Engineer: The target is MORN repeat-containing protein 2, with this sequence: MSEESGLSDEGPRKVSYIFPNGDSYEGESIKSESGVVMRSGPGTQISANGVVYTGDWQEDQMNGRGTVAYPSGAIYEGELKDNRYHGRGTYTFPDGSKYTGAFFNNRLEGEGTFTCPKGLVWTGDFHGKAALGLKLQHNF

The starting minibinder is: GKSRLLVLVYLDDEDDDDDDLRNSRVIVLEGEDEDDENEFVYTGPLPEGPENYEDYAERILNILKENFPDLDFSIEAEPTGDGKVRYRVRLRQ

Backbone model:
């Protein structure tokens, strides 16, 4: 009897798939010992609502580094864990302003910078959805 | 520079439990330099959705209270007569 099944479960595979909800995925996948195929490795997902993620996957979750582009024009670039912004990253708002700093569970946390649309850089401490008392820095 | 900013992330959908930044905007309020004023001002367009400017001001205040629960904020909003609204946030100690 050939032992072919154990060897086929260990390597990444490239797939192109359209989910029942209309999302599409193109990238690497793995197959678990139980036979479940999961997104894992580099890949791009286009959600039915127009959100595009390009980056690392681990077991069907965005994990590692990547870029999330929204129909609004907003863009996240940075680290992700379990489908959430987590670690260092930059969020560009639709008006072109951006936050660069730490993220925890999609929230802006800790020391970071806010860059206004004109390019001026402000620094301070961020608390979820707000920062009080940011100070202007020189950009030279 | 002694200019100070109060920066807010405003979400159109308050019911999103994941707090993702989808459909978010940033609101920047500027403080005055010289007076140790705890006052920050933003002037923006009249809201176009189902919210009027008073509802918008209340949501700004709620974001501040949620993220700085130990601080005492107030907000005033006043149309400026040119199709815009001035929002004035004050911090009391």
């Amino acid at each position: 009897m050939s032992e072919e099944s154990g060897l086929s479960d260990e390597g990444p595979r490239k797939v192109s798939y359209i989910f029942p909800n209309g999302d599409s995925y193109e990238g690497e996948s793995i197959k678990s010992e139980s036979g479940v195929v999961m997104r894992s490795g580099p890949g791009t997902q286009i959600s039915a609502n127009g959100v595009v993620y390009t980056g690392d996957w681990q077991e069907d979750q965005m994990n590692g580094r990547g870029t999330v582009a929204y129909p609004s024009g907003a863009i996240y670039e940075g680290e992700l864990k379990d489908n959430r912004y987590h670690g260092r990253g930059t969020y560009t708002f639709p008006d072109g302003s951006k936050y660069t700093g730490a993220f925890f569970n999609n929230r802006l946390e800790g020391e970071g910078t806010f860059t206004c649309p004109k390019g001026l850089v402000w620094t301070g401490d961020f608390h979820g959805k707000a920062a009080l008392g940011l100070k202007l820095q020189h950009n030279f | 520079g002694k200019s100070r900013l109060l920066v807010l992330v405003y979400l159109d959908d308050e019911d999103d439990d994941d707090d993702d930044l989808r459909n978010s905007r940033v609101i920047v309020l500027e403080g005055e330099d010289e007076d140790d004023e705890n006052e920050f001002v933003y002037t923006g367009p009249l809201p176009e959705g189902p919210e009027n400017y008073e509802d918008y001001a209340e949501r700004i205040l709620n974001i501040l209270k949620e993220n700085f629960p130990d601080l005492d904020f107030s907000i005033e909003a006043e149309p400026t007569g040119d199709g815009k609204v001035r929002y004035r946030v004050r911090l009391r100690q």

Analyst: All structures and outcomes here are model predictions, untested by experiment.

Engineer: The first trial makes L6→F and V26→P in the binder. L6 touches target L132, and V26 touches target F93 and F114. Is predicted affinity enhanced over the starting design?

Analyst: Yes, enhanced, and this becomes the baseline. F6 nestles among target L108, F114, F126, A130, A131 and L134, while P26 keeps valine's partners. The binder's first strand slips by one residue, so positions 4, 6 and 8 now make its backbone hydrogen bonds to the target. Burying the aromatic ring plausibly helps, though proline may contribute.

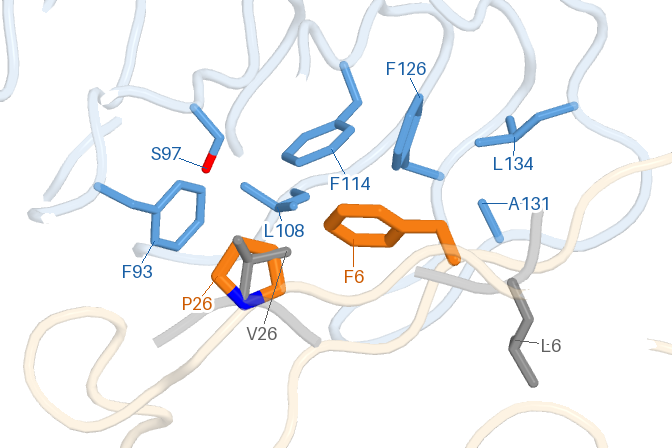
L6→F and V26→P, with old side chains gray, new ones orange, and target residues including F93, F114 and F126 blue. Dashes in these pictures mark polar contacts in a single prediction; some don't hold up in repeat predictions, and the text doesn't count them.

Engineer: Loop residue D18 has no steady target contact, and helix residue L64 grazes target A130. Do D18→W and L64→F bring stronger predicted binding?

Analyst: No, it weakens, so the baseline stays. W18 reaches target Y70, and F64 meets target A130 and L132. Binder F73 replaces F40 against L132, suggesting that the added bulk disturbs nearby packing.

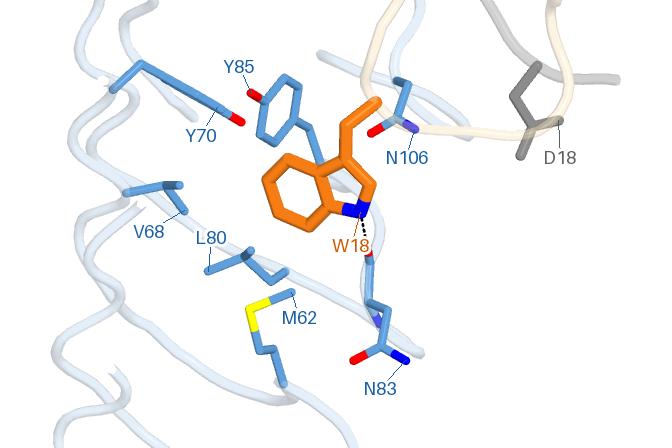
D18→W near target Y70 and Y85, with the old binder laid onto the new pose.

Engineer: Categorise F6→R with R22→K. F6 fills the hydrophobic patch around target F114, while R22 touches target Y70 and hydrogen-bonds through its backbone to Y91.

Analyst: Strongly affinity-reducing, by prediction. K22 keeps those contacts, but R6 moves to target W122 as the strand slips. The patch probably cannot accommodate a buried charge.

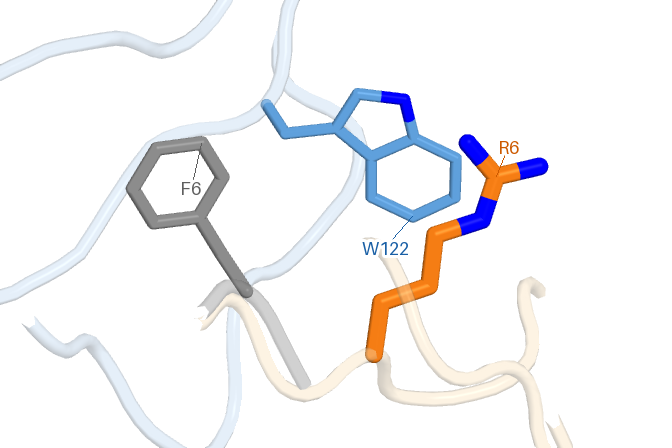
F6→R beside target W122, with the old binder overlaid on the new pose.

Engineer: L8 contacts target F93, L108 and K129, and D19 forms salt bridges with target R107 and K129. Is L8→M with D19→Y a stronger binder, a weaker binder, or no change?

Analyst: A weaker binder in the model. M8 retains leucine's partners. Y19 lies against target R107, G128 and K129 and hydrogen-bonds to the G128 backbone, which may not repay the lost charge pairing.

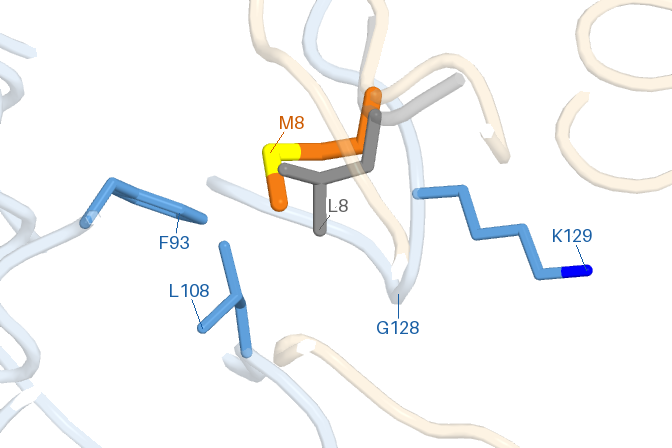
L8→M among target F93, L108 and K129.

Engineer: Do L8→I and N67→D improve binding? L8 sits as before, and helix residue N67 touches target K129 and A130, hydrogen-bonding to the K129 backbone.

Analyst: No, it is predicted to bind worse. I8 keeps the same partners, while D67 touches target H127 and A130 and bonds to the K129 and A130 backbone. These contacts don't explain the loss.

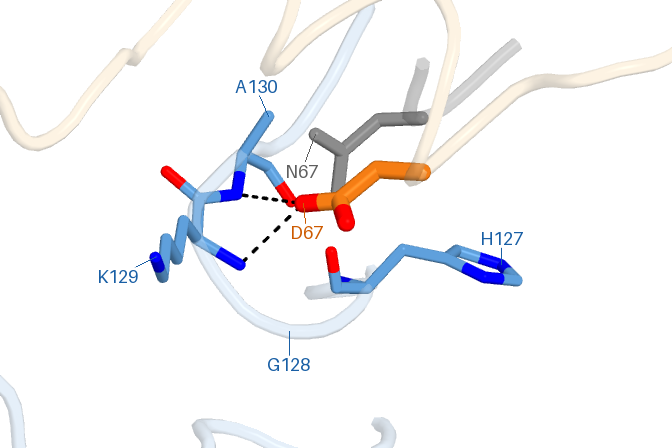
N67→D beside target H127, K129 and A130.

Engineer: L5 rests on target L132, and L8 on target F93, L108 and K129. Should I prioritize L5→K with L8→I?

Analyst: No, deprioritize it; predicted binding falls. The strand slides, taking K5 to target G133 and K135, I8 to target F114 and L134, and F6 to target W122. Moving the ring out of its patch is a likely cost.

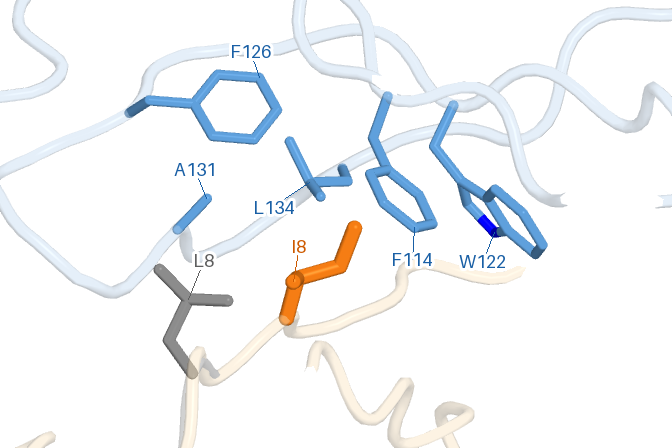
L8→I near target F114, A131 and L134, with the old binder overlaid on the new pose.

Engineer: Helix residue I63 touches target K129, and loop residue F68 covers target H127, A130, A131 and L132. Does I63→R with F68→L enhance affinity?

Analyst: No, computed affinity is diminished. L68 keeps only H127 and A130, and binder D19 loses its bridge to target R107. R63 puts a positive charge beside K129, so repulsion may contribute.

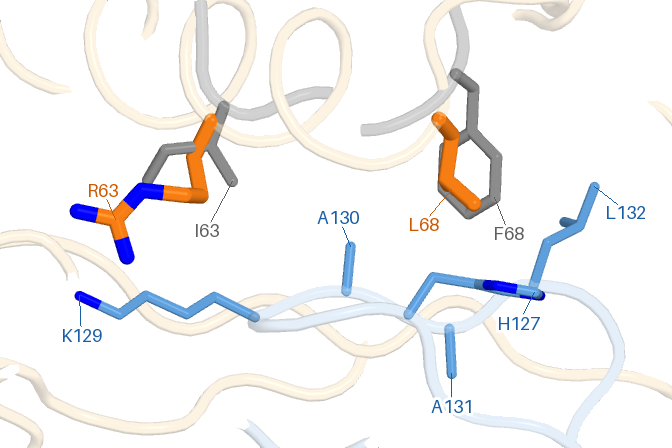
F68→L and I63→R near target H127, K129 and A130.

Engineer: R4 lies against target W122 and pairs its backbone with target G133 and L134. F40 touches target L132. Do R4→L and F40→L strengthen binding?

Analyst: No; modelled binding roughly matches the baseline, which stays. L4 keeps the backbone bonds and adds packing against L134, while L40 hardly reaches L132. A gain and a loss may cancel.

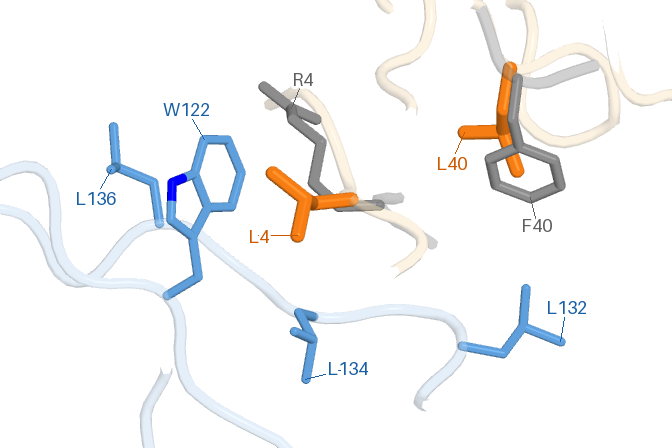
R4→L and F40→L near target W122, L132 and L134.

Engineer: Categorise L21→N with I63→F. Loop residue L21 leans on target Y85 and Y91, and I63 on target K129.

Analyst: Strongly affinity-reducing in the prediction. The model cannot place this binder reliably, so there are no new contacts to interpret. Losing a hydrophobic anchor on the tyrosines is one possible cause, and crowding at 63 is another.

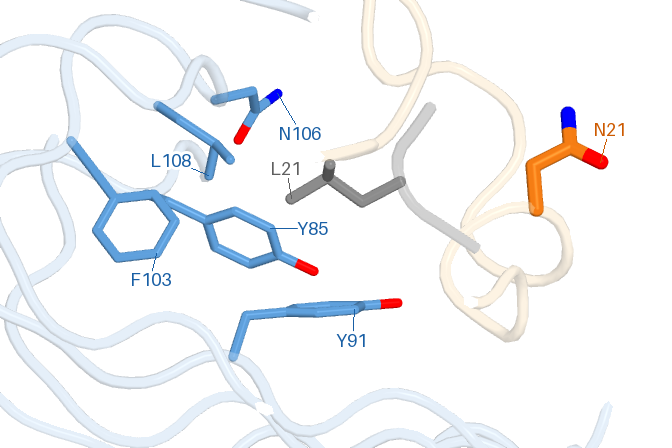
L21→N near target Y85 and Y91, with the variant laid onto the earlier design's pose.

Engineer: V7 only skims target K129 and A130, while L21 has those two target tyrosines. Sort V7→I with L21→I: stronger, weaker, or no change?

Analyst: A weaker predicted binder. I7 meets target L132, I21 leaves Y85 to sit against target Y91, F93 and L108, and binder F6 loses its packing with target A131. Both swaps remain hydrophobic, so shape seems to matter.

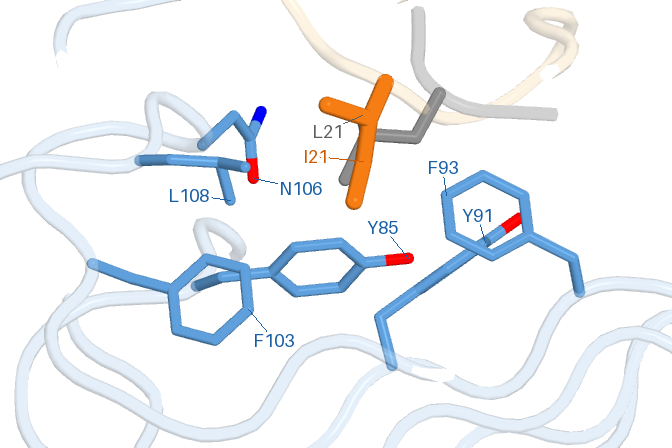
L21→I among target Y85, Y91, F93 and L108.

Engineer: Does L8→I with I63→A bind better? Both old residues touch target K129, and L8 also reaches target F93 and L108.

Analyst: No, it is expected to bind worse. A63 still meets K129, but I8 loses F93. Thinner hydrophobic packing at either position could be responsible.

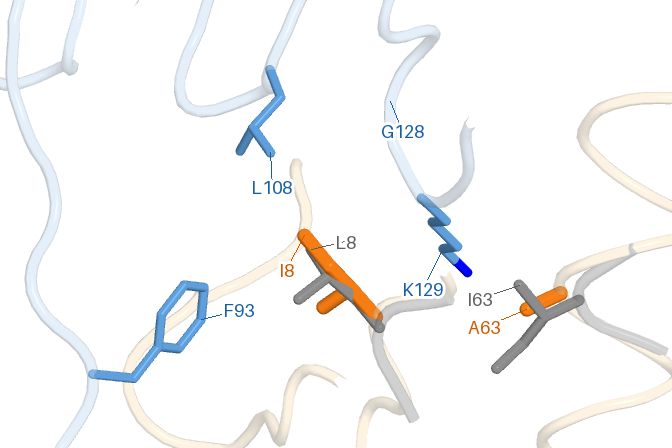
L8→I and I63→A near target F93, L108 and K129.

Engineer: Should I prioritize D18→L with I63→E? D18 has no lasting target partner, and I63 lies along target K129.

Analyst: No; predicted binding falls. L18 finds no steady partner either, E63 touches K129 without forming a salt bridge, and binder D19 loses its bridge to target R107. An opposite charge nearby apparently doesn't guarantee a useful pair.

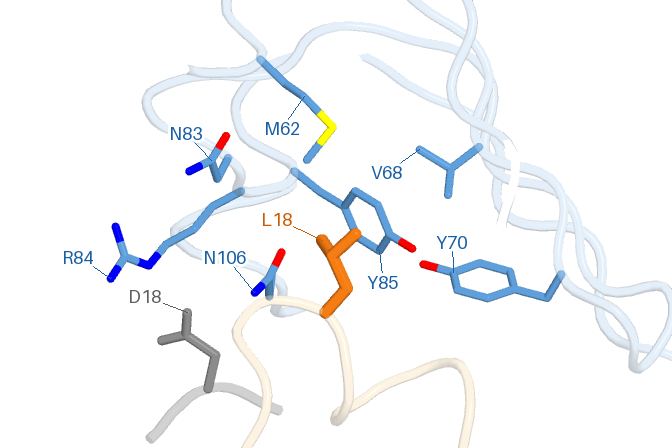
D18→L near target Y70, R84 and Y85, with the old binder overlaid on the new pose.

Engineer: R4 contacts target W122, and F68 spans target H127 and A130 through L132. Does R4→A with F68→V show enhanced affinity?

Analyst: Yes, predicted affinity is enhanced, making this the baseline. A4 preserves the W122 contact and backbone bonds, while V68 only brushes A130 and L132. Binder D20 takes over from D19 at target R107, and binder L21 gains target F93 and F103. The smaller side chains may let that loop settle better, but neither earns the credit alone.

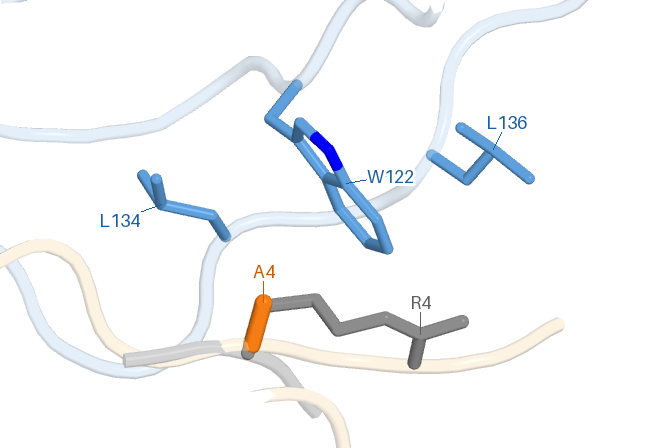
R4→A beside target W122, L134 and L136.

Engineer: L21 now touches target Y85, Y91, F93, F103 and L108, and L8 still meets target F93, L108 and K129. Do L8→I and L21→Q bring stronger binding?

Analyst: No, modelled binding weakens. I8 holds its contacts, but Q21 leaves for target Y70, and binder D20 loses its bridge to target R107. A polar amide probably suits the aromatic cluster poorly.

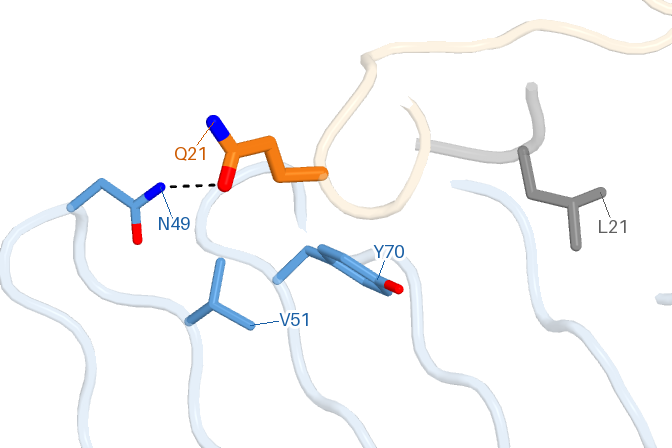
L21→Q near target N49, V51 and Y70, with the old binder overlaid on the new pose.

Engineer: Categorise V9→I with V68→L. V9 has no stable target contact, and V68 just brushes target A130 and L132.

Analyst: Affinity-enhancing by prediction, and both join the baseline. I9 still lacks a steady partner, L68 rests against target H127 and A130, and binder F40 regains target L132, a contact lost in the previous baseline. Leucine's reach may help, although I9 could act within the binder. This also hints that I63→R was the liability when paired with leucine at 68 earlier.

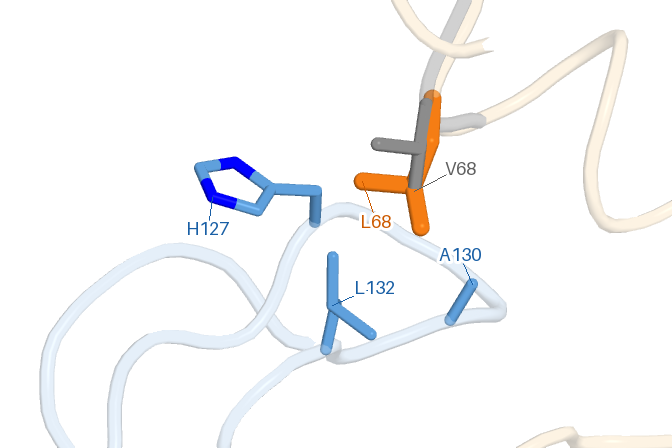
V68→L beside target H127, A130 and L132.

Engineer: D16 has no consistent target contact, and R22 lies on target Y70. Is D16→Y with R22→L stronger, weaker, or no change?

Analyst: Essentially no predicted change, so neither is kept. Y16 grazes target K129 and L22 still covers Y70, suggesting that this contact needs no positive charge.

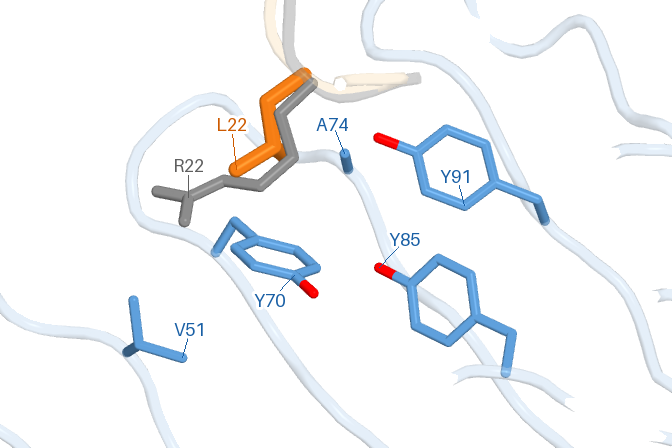
R22→L near target V51, Y70 and Y91.

Engineer: L5 touches target L132, and E30 touches target W122. Do L5→V and E30→Q improve binding?

Analyst: No, it binds worse in the model. Q30 keeps W122, but V5 scarcely reaches target A131 and L132, and binder E37 loses its salt bridge with target K135. Those losses may outweigh contacts gained elsewhere.

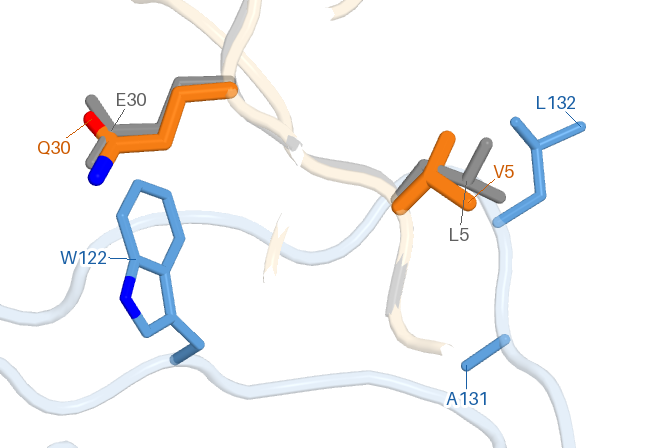
L5→V and E30→Q near target W122, A131 and L132.

Engineer: P26 sits against target F93 and F114, and L64 lightly touches target A130. Should I prioritize P26→L with L64→F?

Analyst: No; predicted binding falls sharply. Both keep their partners, but binder L8 loses target L108 and binder F40 loses target L132. Extra bulk may distort the fit, though the contacts hardly explain so large a drop.

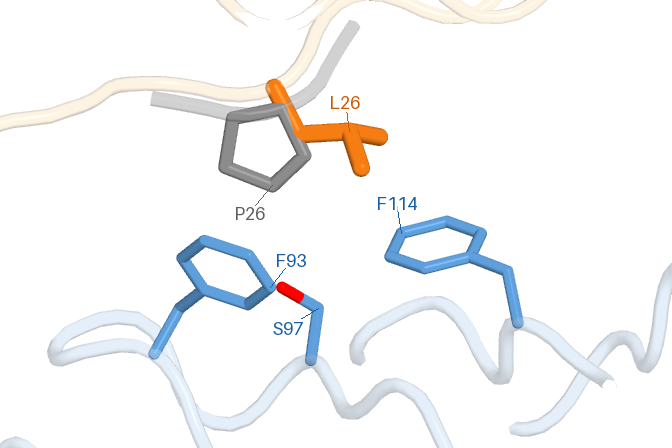
P26→L beside target F93, S97 and F114.

Engineer: A4 touches target W122, and V28 touches target F114 and W122. Does A4→S with V28→A enhance affinity?

Analyst: No, computed affinity is diminished. S4 preserves alanine's contacts and backbone bonds, whereas A28 loses W122 and only skims F114. Uncovering those rings is the likelier cost.

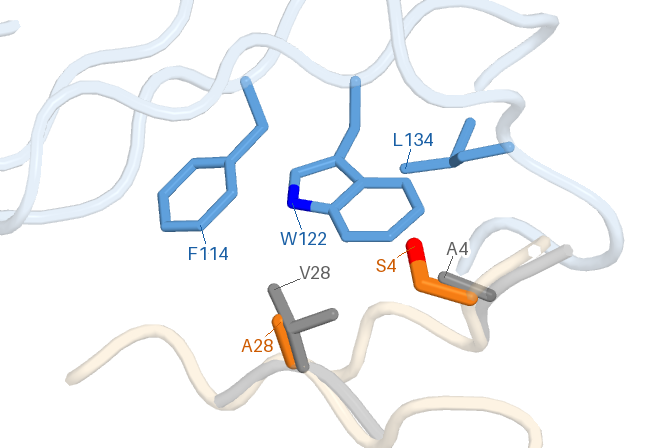
A4→S and V28→A near target F114, W122 and L134.

Engineer: Which design is best overall?

Analyst: The one carrying R4→A, L6→F, V9→I, V26→P and F68→L. It has a confidently modelled interface and is predicted to bind far better than the start: GKSALFVLIYLDDEDDDDDDLRNSRPIVLEGEDEDDENEFVYTGPLPEGPENYEDYAERILNILKENLPDLDFSIEAEPTGDGKVRYRVRLRQ

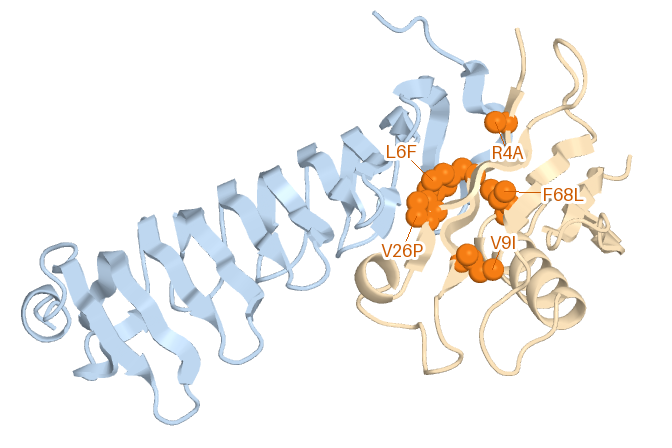
The final complex, with the target pale blue, the binder pale orange, and side chains that differ from the start as orange spheres.

Engineer: What does this target want from a binder?

Analyst: The predictions favor a strand whose positions 4, 6 and 8 pair with the target backbone between K129 and L134. Alanine suffices at 4, phenylalanine at 6 fills the hydrophobic patch, and leucine at 8 covers target F93 and L108. Around that strand, they favor binder L5 against target L132, L21 in the aromatic cluster, and compact P26 and V28 over target F114. Binder I63, N67 and L68 line the target's H127 to A130 turn, while acidic D20 and E37 pair with target R107, K129 and K135.

They disfavor charge at 6, polar residues at 21, replacing L8, L21 or I63 with the alternatives tried, phenylalanine at 64, and trimming 5 or 28. Since the mutations all come in pairs, each single-position preference remains an inference.